Researcher: The target is (+)-neomenthol dehydrogenase from fabids, possibly just one domain: MHRWGSKETVVVVTGGNRGIGFEICRQLAGHGVTVVLTSRDESVGVESAKVLQEGGLMEVACHQLDILDPSSINQFADWLKENYGGLDILVSF

The starting nanobody, numbered sequentially along its chain: QVQLVETGGGLVQAGGSLRLSCAASGNTFGIKAMGWYRQAPGKQRELVAAIILKTIPLYADSVQGRFTISRDNAKNAVYLQMNSLTPEDTAVYFCNAQRRKRGEALGIYEYWGQGTQVTVSS

The predicted pose of the binder on its target:
């Protein structure tokens, strides 16, 4: 497995644009894990990720996700698989 | 295939302390997150604290500075030290663990304990 010994853990945070989800993203990225910040509104998620990136946490990615919308879920799942191979931990609120 | 057993709940006076324990048994290989959730009557289950990747502690704002989560990797156990308890901490506390579900990008296996009651009297 080409990720042996250097595997990056991928943590997906739902509602990561505000509240406890945002703080969780900040804490996780500070430890060097790959964090995917998600929000229902794409633009709000991008702005939230930018705040963290401007604070030096460049390993924060973002993507739109509405857990009540099957199309959103499928698009996110495809994106996640193509870019990261899937998730390792899901933080959901 | 994974069982989580909580211990340490009970009745305590406000200002007191309790220590919860959660032992994982079964096929524990690949568990990357363990933690504690709580549910008070009439409220939604909420995250209290978690340990990610065996070492990274995360806390809800309401317990920051009062609660400490720790993990014993040899025993596959997590602990929650709860200090300065108030009646608002009264709830059933559930241990939780996650492992990735192979074959799905958003798939996880999630395991829950049966819960332990914590009651803080004024």
């Amino acid at each position: 497995m080409h990720r042996w010994g250097s595997k990056e853990t991928v943590v997906v945070v739902t509602g990561g644009n505000r509240g406890i989800g945002f703080e969780i993203c900040r804490q996780l990225a500070g430890h060097g894990v790959t964090v995917v910040l998600t929000s229902r509104d794409e633009s709000v998620g991008v702005e939230s990720a930018k705040v963290l990136q401007e604070g030096g946490l460049m390993e924060v990615a973002c993507h739109q996700l509405d857990i009540l919308d099957p199309s959103s879920i499928n698009q996110f799942a495809d994106w996640l698989k193509e870019n990261y191979g899937g998730l390792d931990i899901l933080v959901s609120f | 295939q994974v069982q989580l057993v909580e211990t340490g709940g009970g009745l305590v006076q406000a200002g007191g302390s309790l220590r919860l324990s959660c032992a994982a048994s079964g096929n524990t290989f690949g568990i990357k997150a363990m933690g504690w959730y709580r549910q008070a009557p009439g409220k939604q289950r909420e995250l209290v604290a978690a340990i990610i990747l065996k070492t990274i502690p995360l806390y809800a704002d309401s317990v920051q500075g009062r609660f400490t989560i720790s993990r014993d990797n040899a025993k596959n156990a997590v602990y929650l030290q709860m200090n300065s308890l108030t009646p608002e901490d009264t709830a059933v506390y559930f241990c939780n663990a996650q492992r990735r579900k192979r074959g799905e990008a958003l798939g996880i296996y999630e395991y829950w304990g049966q819960g332990t009651q914590v009651t803080v009297s004024s």

All structures and binding effects here are computed, not measured.

The binder's I56 rests against target H31, and its Q98 hydrogen-bonds to the backbone of target L90. Does I56L with Q98R strengthen binding?

Modeller: No, predicted binding gets much weaker, with no reliable placement on the target. Arginine may be too long to replace glutamine's backbone bond, but either mutation could be responsible.

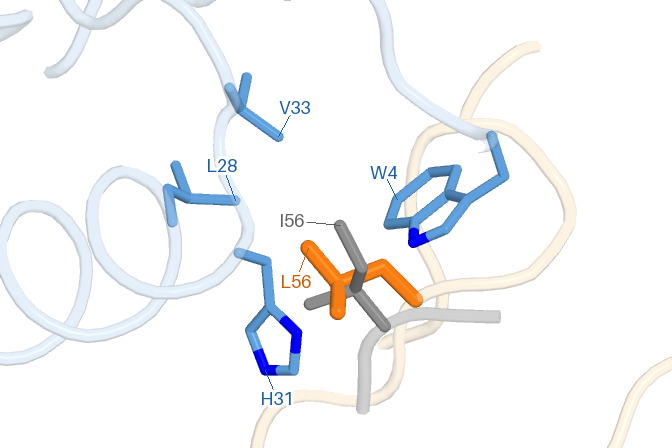
I56L near target L28, H31 and V33, with the old side chain gray, the new one orange and target residues blue. The close-ups each come from a single predicted structure, whose polar contacts are dashed; the discussion ignores those that don't recur across predictions.

Researcher: Is binding impaired by K32M, L53T, I56L and A105M? K32 forms a salt bridge with target D88, while the other three touch target T9, I89, H31 and A77.

Modeller: Yes, the prediction is impaired binding and an uncertain pose. Methionine cannot make that salt bridge, though nothing isolates its effect.

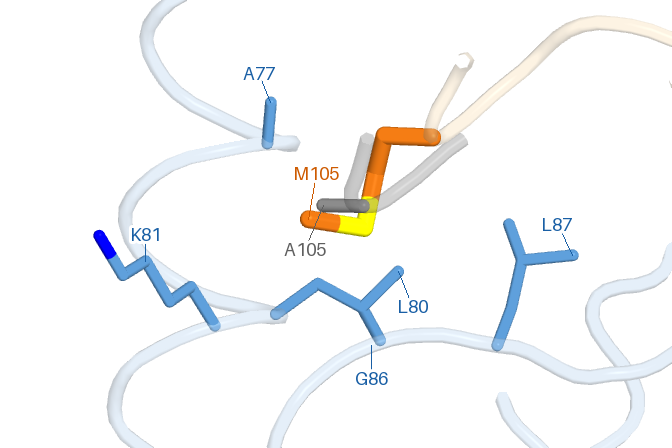
A105M near target A77, L80 and K81.

Researcher: Y59 only grazes target Q27. Does the Y59P mutant hold on as well as before?

Modeller: Yes, about as well, computationally. Proline brushes target I20, binder I108 gains target L87, and K32's salt bridge disappears. The tyrosine ring seems dispensable, but the parent sequence stays.

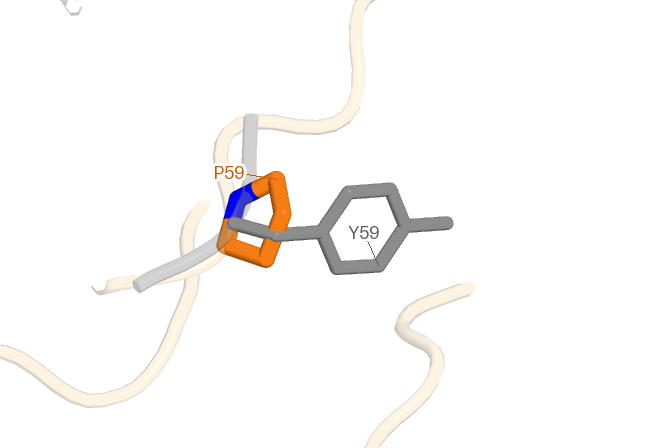
Y59P, with no target residue close enough to draw.

Researcher: Would I regret ordering L58Y, Q98N, R100I and L106Y? L58 covers target I24, Q27 and L28, and L106 covers target F76, A77 and L87. Q98 and R100 hydrogen-bond to the target's backbone.

Modeller: Probably; predicted binding gets far worse, without a credible pose. Enlarging both leucines while altering both hydrogen-bonding residues may disturb too much at once.

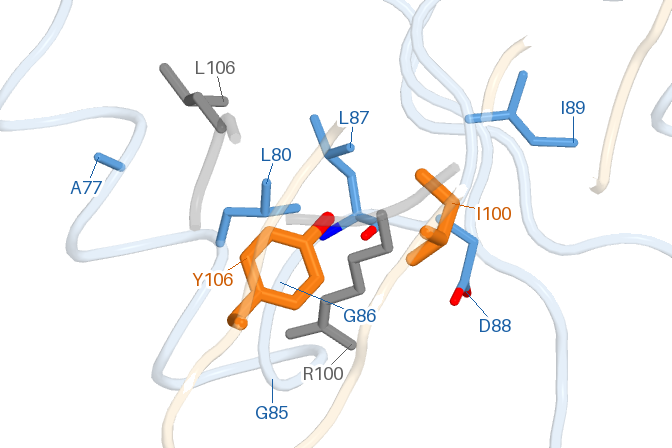
L106Y and R100I laid onto the earlier pose, near target A77, L80, L87 and D88.

Researcher: A33 touches target I89, and I56 touches target H31. Is complex formation favoured by A33N with I56L?

Modeller: It is strongly disfavoured in the model, which settles on no pose. Polar asparagine may suit the greasy I89 poorly. However, every mutant carrying I56L has fared worse, so that is also suspect.

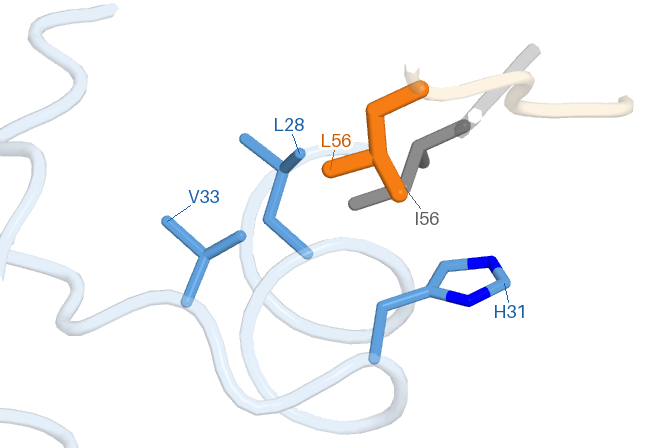
I56L near target L28, H31 and V33.

Researcher: L106 lies against target F76, A77 and L87, while G107 skims L87. With L106V and G107L, would the binder hold more firmly?

Modeller: No, less firmly, by prediction, and its position is unclear. Valine has less reach, and replacing glycine may restrict the CDR3 loop.

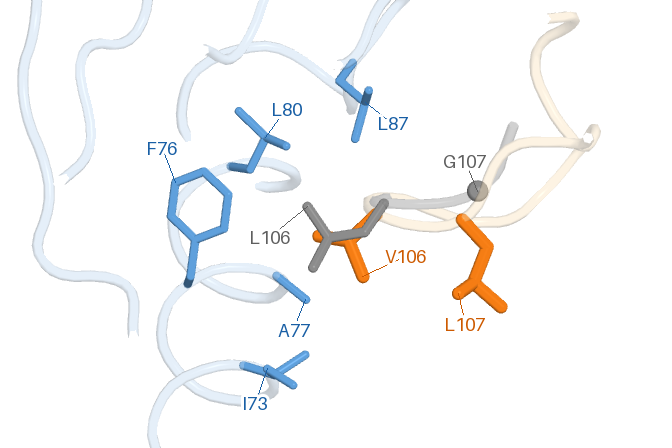
L106V and G107L near target F76, A77 and L87.

Researcher: A33 sits against target I89, and Y109 has no lasting contact. Does A33F with Y109E strengthen the hold?

Modeller: Yes, it strengthens predicted binding, and this mutant becomes the parent sequence. F33 keeps I89, while E109 stays unengaged. Binder L106 gains target I73, and I108 gains target L87 and I89. The ring plausibly covers more hydrophobic surface, though the mutations aren't separated.

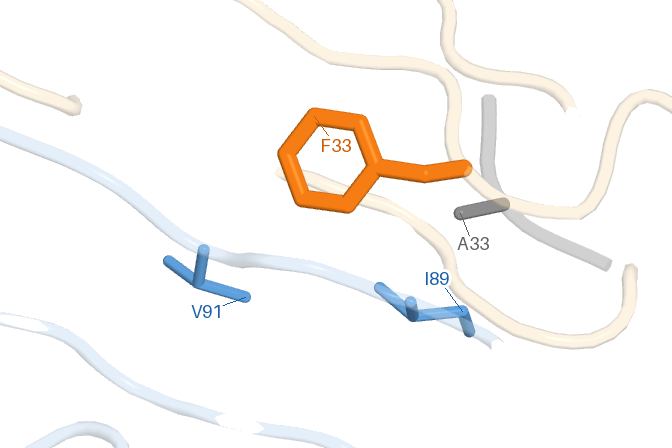
A33F near target I89 and V91.

Researcher: Is binding impaired by Y59F, Q98R, L106I and I108R? Y59 now has a backbone hydrogen bond with target Q27, and Q98 bonds to target L90. L106 meets target I73 and F76, and I108 meets target L87, I89 and L90.

Modeller: Yes, severely, in the prediction; no trustworthy pose emerges. R108 would put a charge among hydrophobic residues, and Q98R again accompanies a large drop.

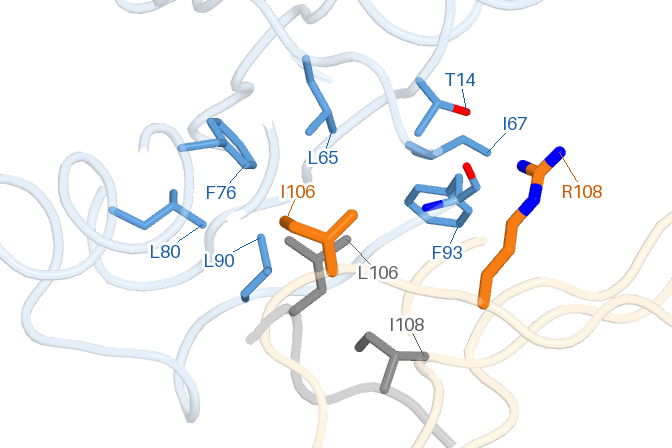
L106I and I108R near target F76, L80 and L90.

Researcher: L58 contacts target I24 and L28, and L106 contacts target I73 and F76. Does the L58N, L106F mutant hold on as well?

Modeller: No, it is expected to hold less well, and its placement is doubtful. Asparagine probably sacrifices hydrophobic packing, though phenylalanine might also fit badly.

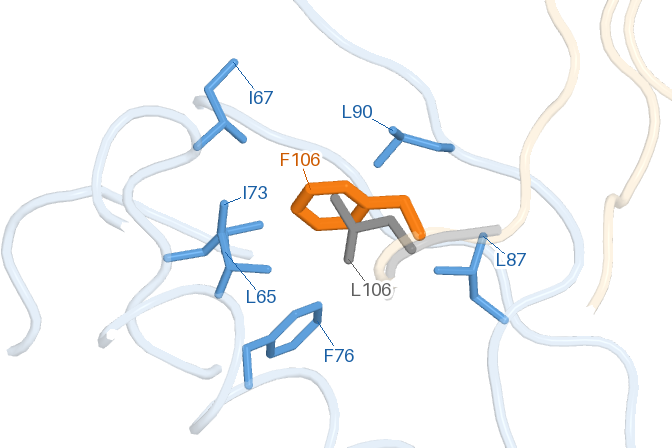
L106F near target I73, F76 and L87.

Researcher: Would I regret ordering Y59R with R100K? Y59 has its backbone bond with target Q27, and R100 bonds to target L87's backbone.

Modeller: Not really; computed binding is about unchanged, so the parent sequence stands. Both bonds survive, although binder L106 loses target I73. Lysine can donate a hydrogen bond as arginine does, and a backbone bond needs no particular side chain.

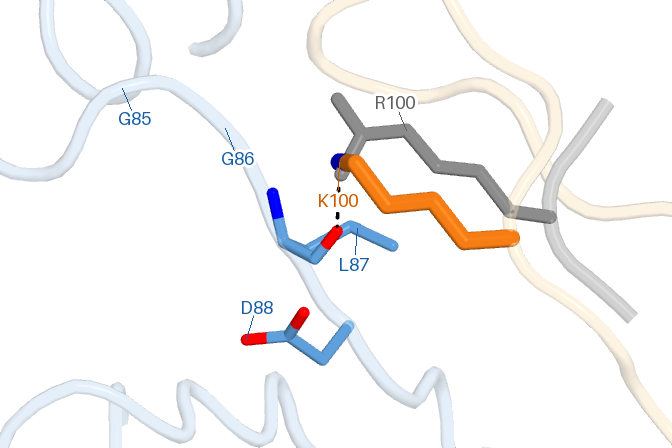
R100K near target G85, G86, L87 and D88.

Researcher: Do L53K, Y59G, R102S and A105P favour the complex? L53 touches target T9, Y59 bonds with target Q27, R102 has no stable partner, and A105 grazes target I73, N74 and A77.

Modeller: The model favours it, and all four enter the parent sequence. K53 and G59 keep those contacts, and S102 remains free. P105 nestles against target A77 and K81 and makes a backbone-to-backbone hydrogen bond with target L87. Proline may brace the loop, perhaps outweighing binder I52's loss of target L28 and L106's loss of target I73.

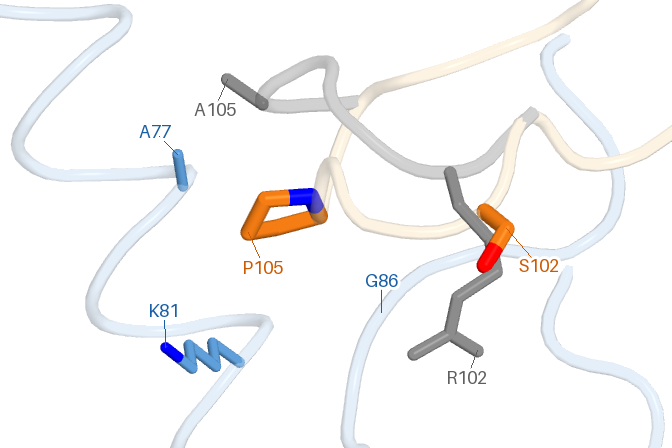
A105P and R102S near target A77, K81 and G86, with the old binder laid onto the new pose.

Researcher: I52 now touches only target I89. Had the binder carried I52V, would it hold more firmly?

Modeller: Yes, more firmly in the prediction, so V52 is kept. It touches both target L28 and I89, and binder K32 gains packing against target T9. This mutation stands alone, and the smaller side chain probably lets the surfaces settle closer.

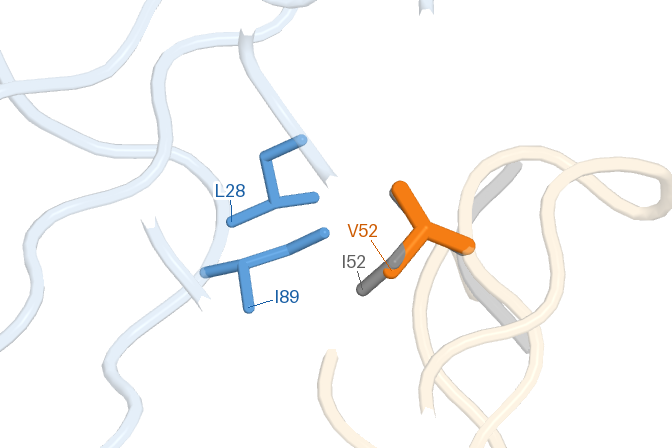
I52V near target L28 and I89.

Researcher: P105 engages target A77, K81 and L87, while I108 lies along target L87, D88 and I89. Does P105T with I108G strengthen binding?

Modeller: No, modelled binding gets far weaker. T105 hardly reaches L87, G108 has no consistent contact, and binder K32 leaves target T9. New contacts elsewhere, including binder F33 with target V91, apparently cannot replace the lost CDR3 packing and backbone bond.

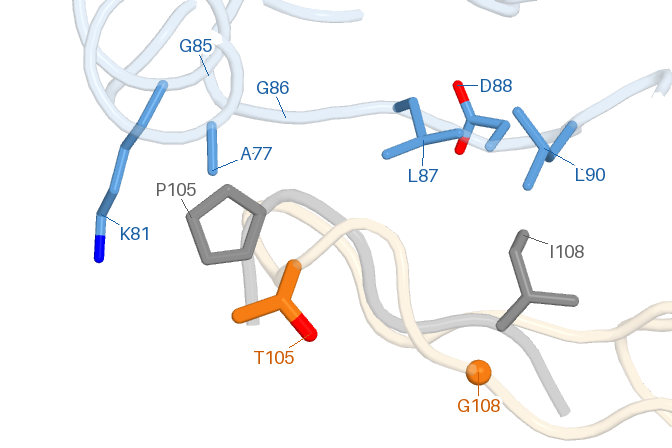
P105T and I108G near target A77, K81, L87 and D88.

Researcher: Is binding impaired by T55D with L58I? T55 has no regular partner, and L58 covers target I24 and L28.

Modeller: Not at all; it's predicted to be enhanced, and both join the parent sequence. I58 covers the same residues and D55 stays unengaged, so the contacts don't explain the gain.

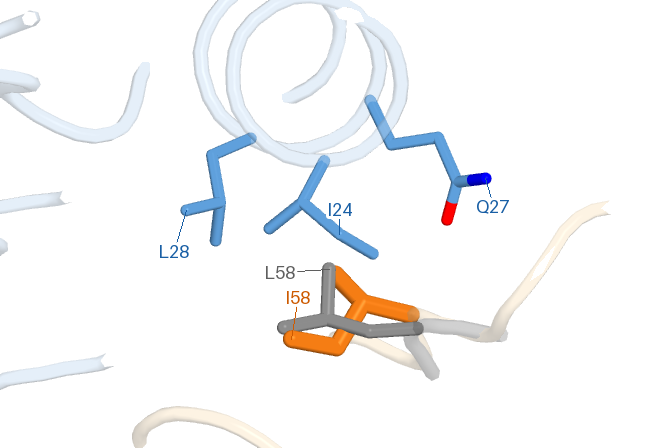
L58I near target I24, Q27 and L28.

Researcher: Does the F33G, K53I, G59Y, P105A mutant hold on as well? These positions meet target I89, T9, Q27 and the A77, K81, L87 patch, respectively.

Modeller: No, its predicted hold is much poorer. G33 scarcely touches I89, A105 keeps only A77, and binder V52 loses target L28. I53 adds target V33 and Y59 keeps the backbone bond, so losing the rings at 33 and 105 is the likelier cause.

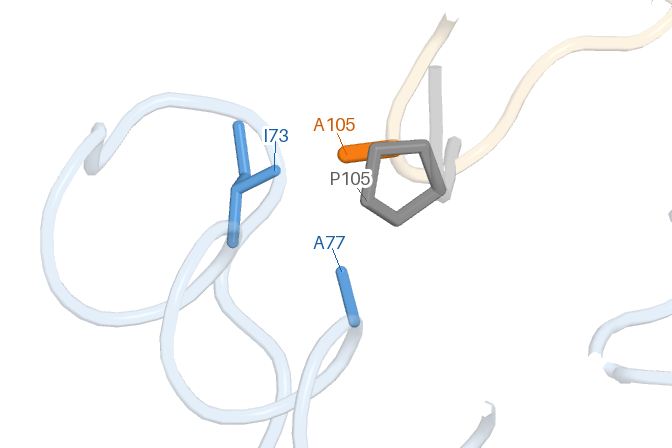
P105A near target I73 and A77, with the old binder laid onto the new pose.

Researcher: Would I regret ordering V52D with P105N? V52 contacts target L28 and I89, and P105 contacts target A77, K81 and L87.

Modeller: Probably; expected binding falls sharply, with no dependable pose. Burying aspartate between hydrophobic side chains is likely costly, and asparagine lacks proline's rigidity.

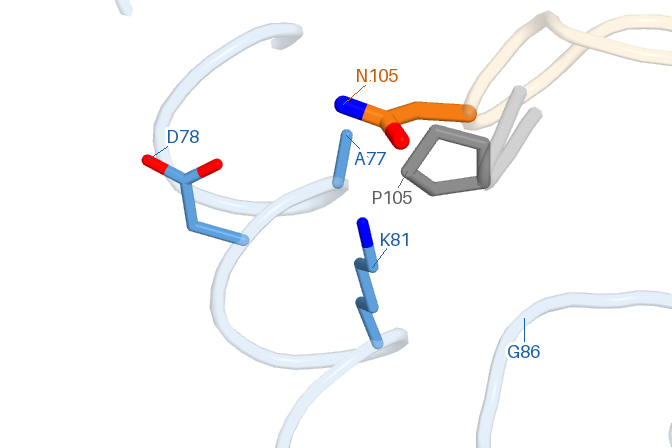
P105N near target A77, D78 and K81.

Researcher: Do I56V, P57M, L106R and G107Y favour or disfavour the complex? I56 touches target H31, P57 grazes target Q27 and H31, L106 covers target F76, A77 and L87, and G107 skims L87.

Modeller: Neither; predicted formation is about the same, and the parent sequence stays. V56 adds target V33, while M57 and Y107 remain marginal. R106 lies against target A77 and K81 and forms a salt bridge with target D78, perhaps offsetting its lost F76 and L87 packing.

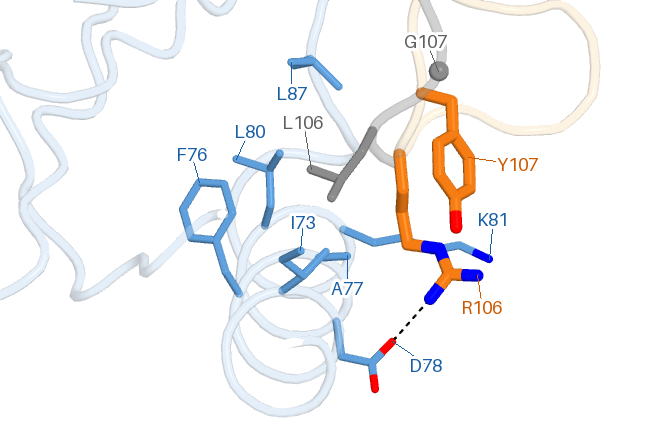
L106R and G107Y near target F76, A77, D78 and K81.

Researcher: Which design comes out best, and what does this target want?

Modeller: The best carries A33F, I52V, L53K, T55D, L58I, Y59G, R102S, A105P and Y109E. Its modelled interface is confident, and its predicted binding far exceeds the starting design's: QVQLVETGGGLVQAGGSLRLSCAASGNTFGIKFMGWYRQAPGKQRELVAAIVKKDIPIGADSVQGRFTISRDNAKNAVYLQMNSLTPEDTAVYFCNAQRRKSGEPLGIEEYWGQGTQVTVSS

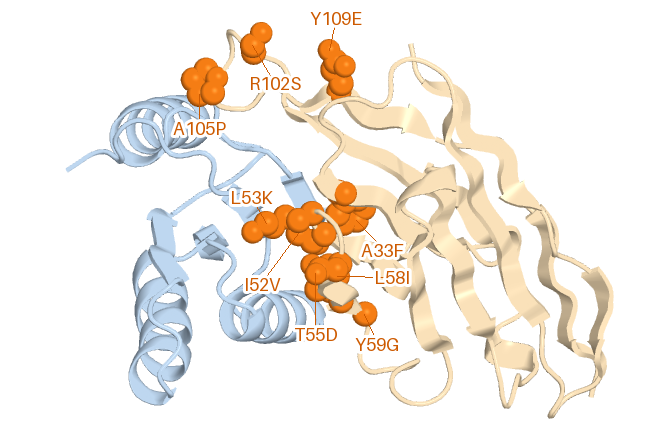
The final complex, target pale blue and binder pale orange, with side chains that differ from the start as orange spheres.

Modeller: The predictions favour hydrophobic coverage of target I24, L28, L87 and I89, using phenylalanine at binder position 33, valine at 52, and isoleucine at 58 and 108. They also favour proline at 105 against the target's A77 helix, with Q98 and R100, or lysine there, hydrogen-bonding to the target's backbone.

Binder position 59 accepts varied side chains. Position 106 suits leucine, although arginine is tolerated in one combination. The predictions discourage polar or charged residues at 52, 58 and 108, glycine at 33 or 108, replacing P105 or Q98, and I56L. Only I52V is an improvement seen in isolation, so most of these preferences are inferred from combined mutations.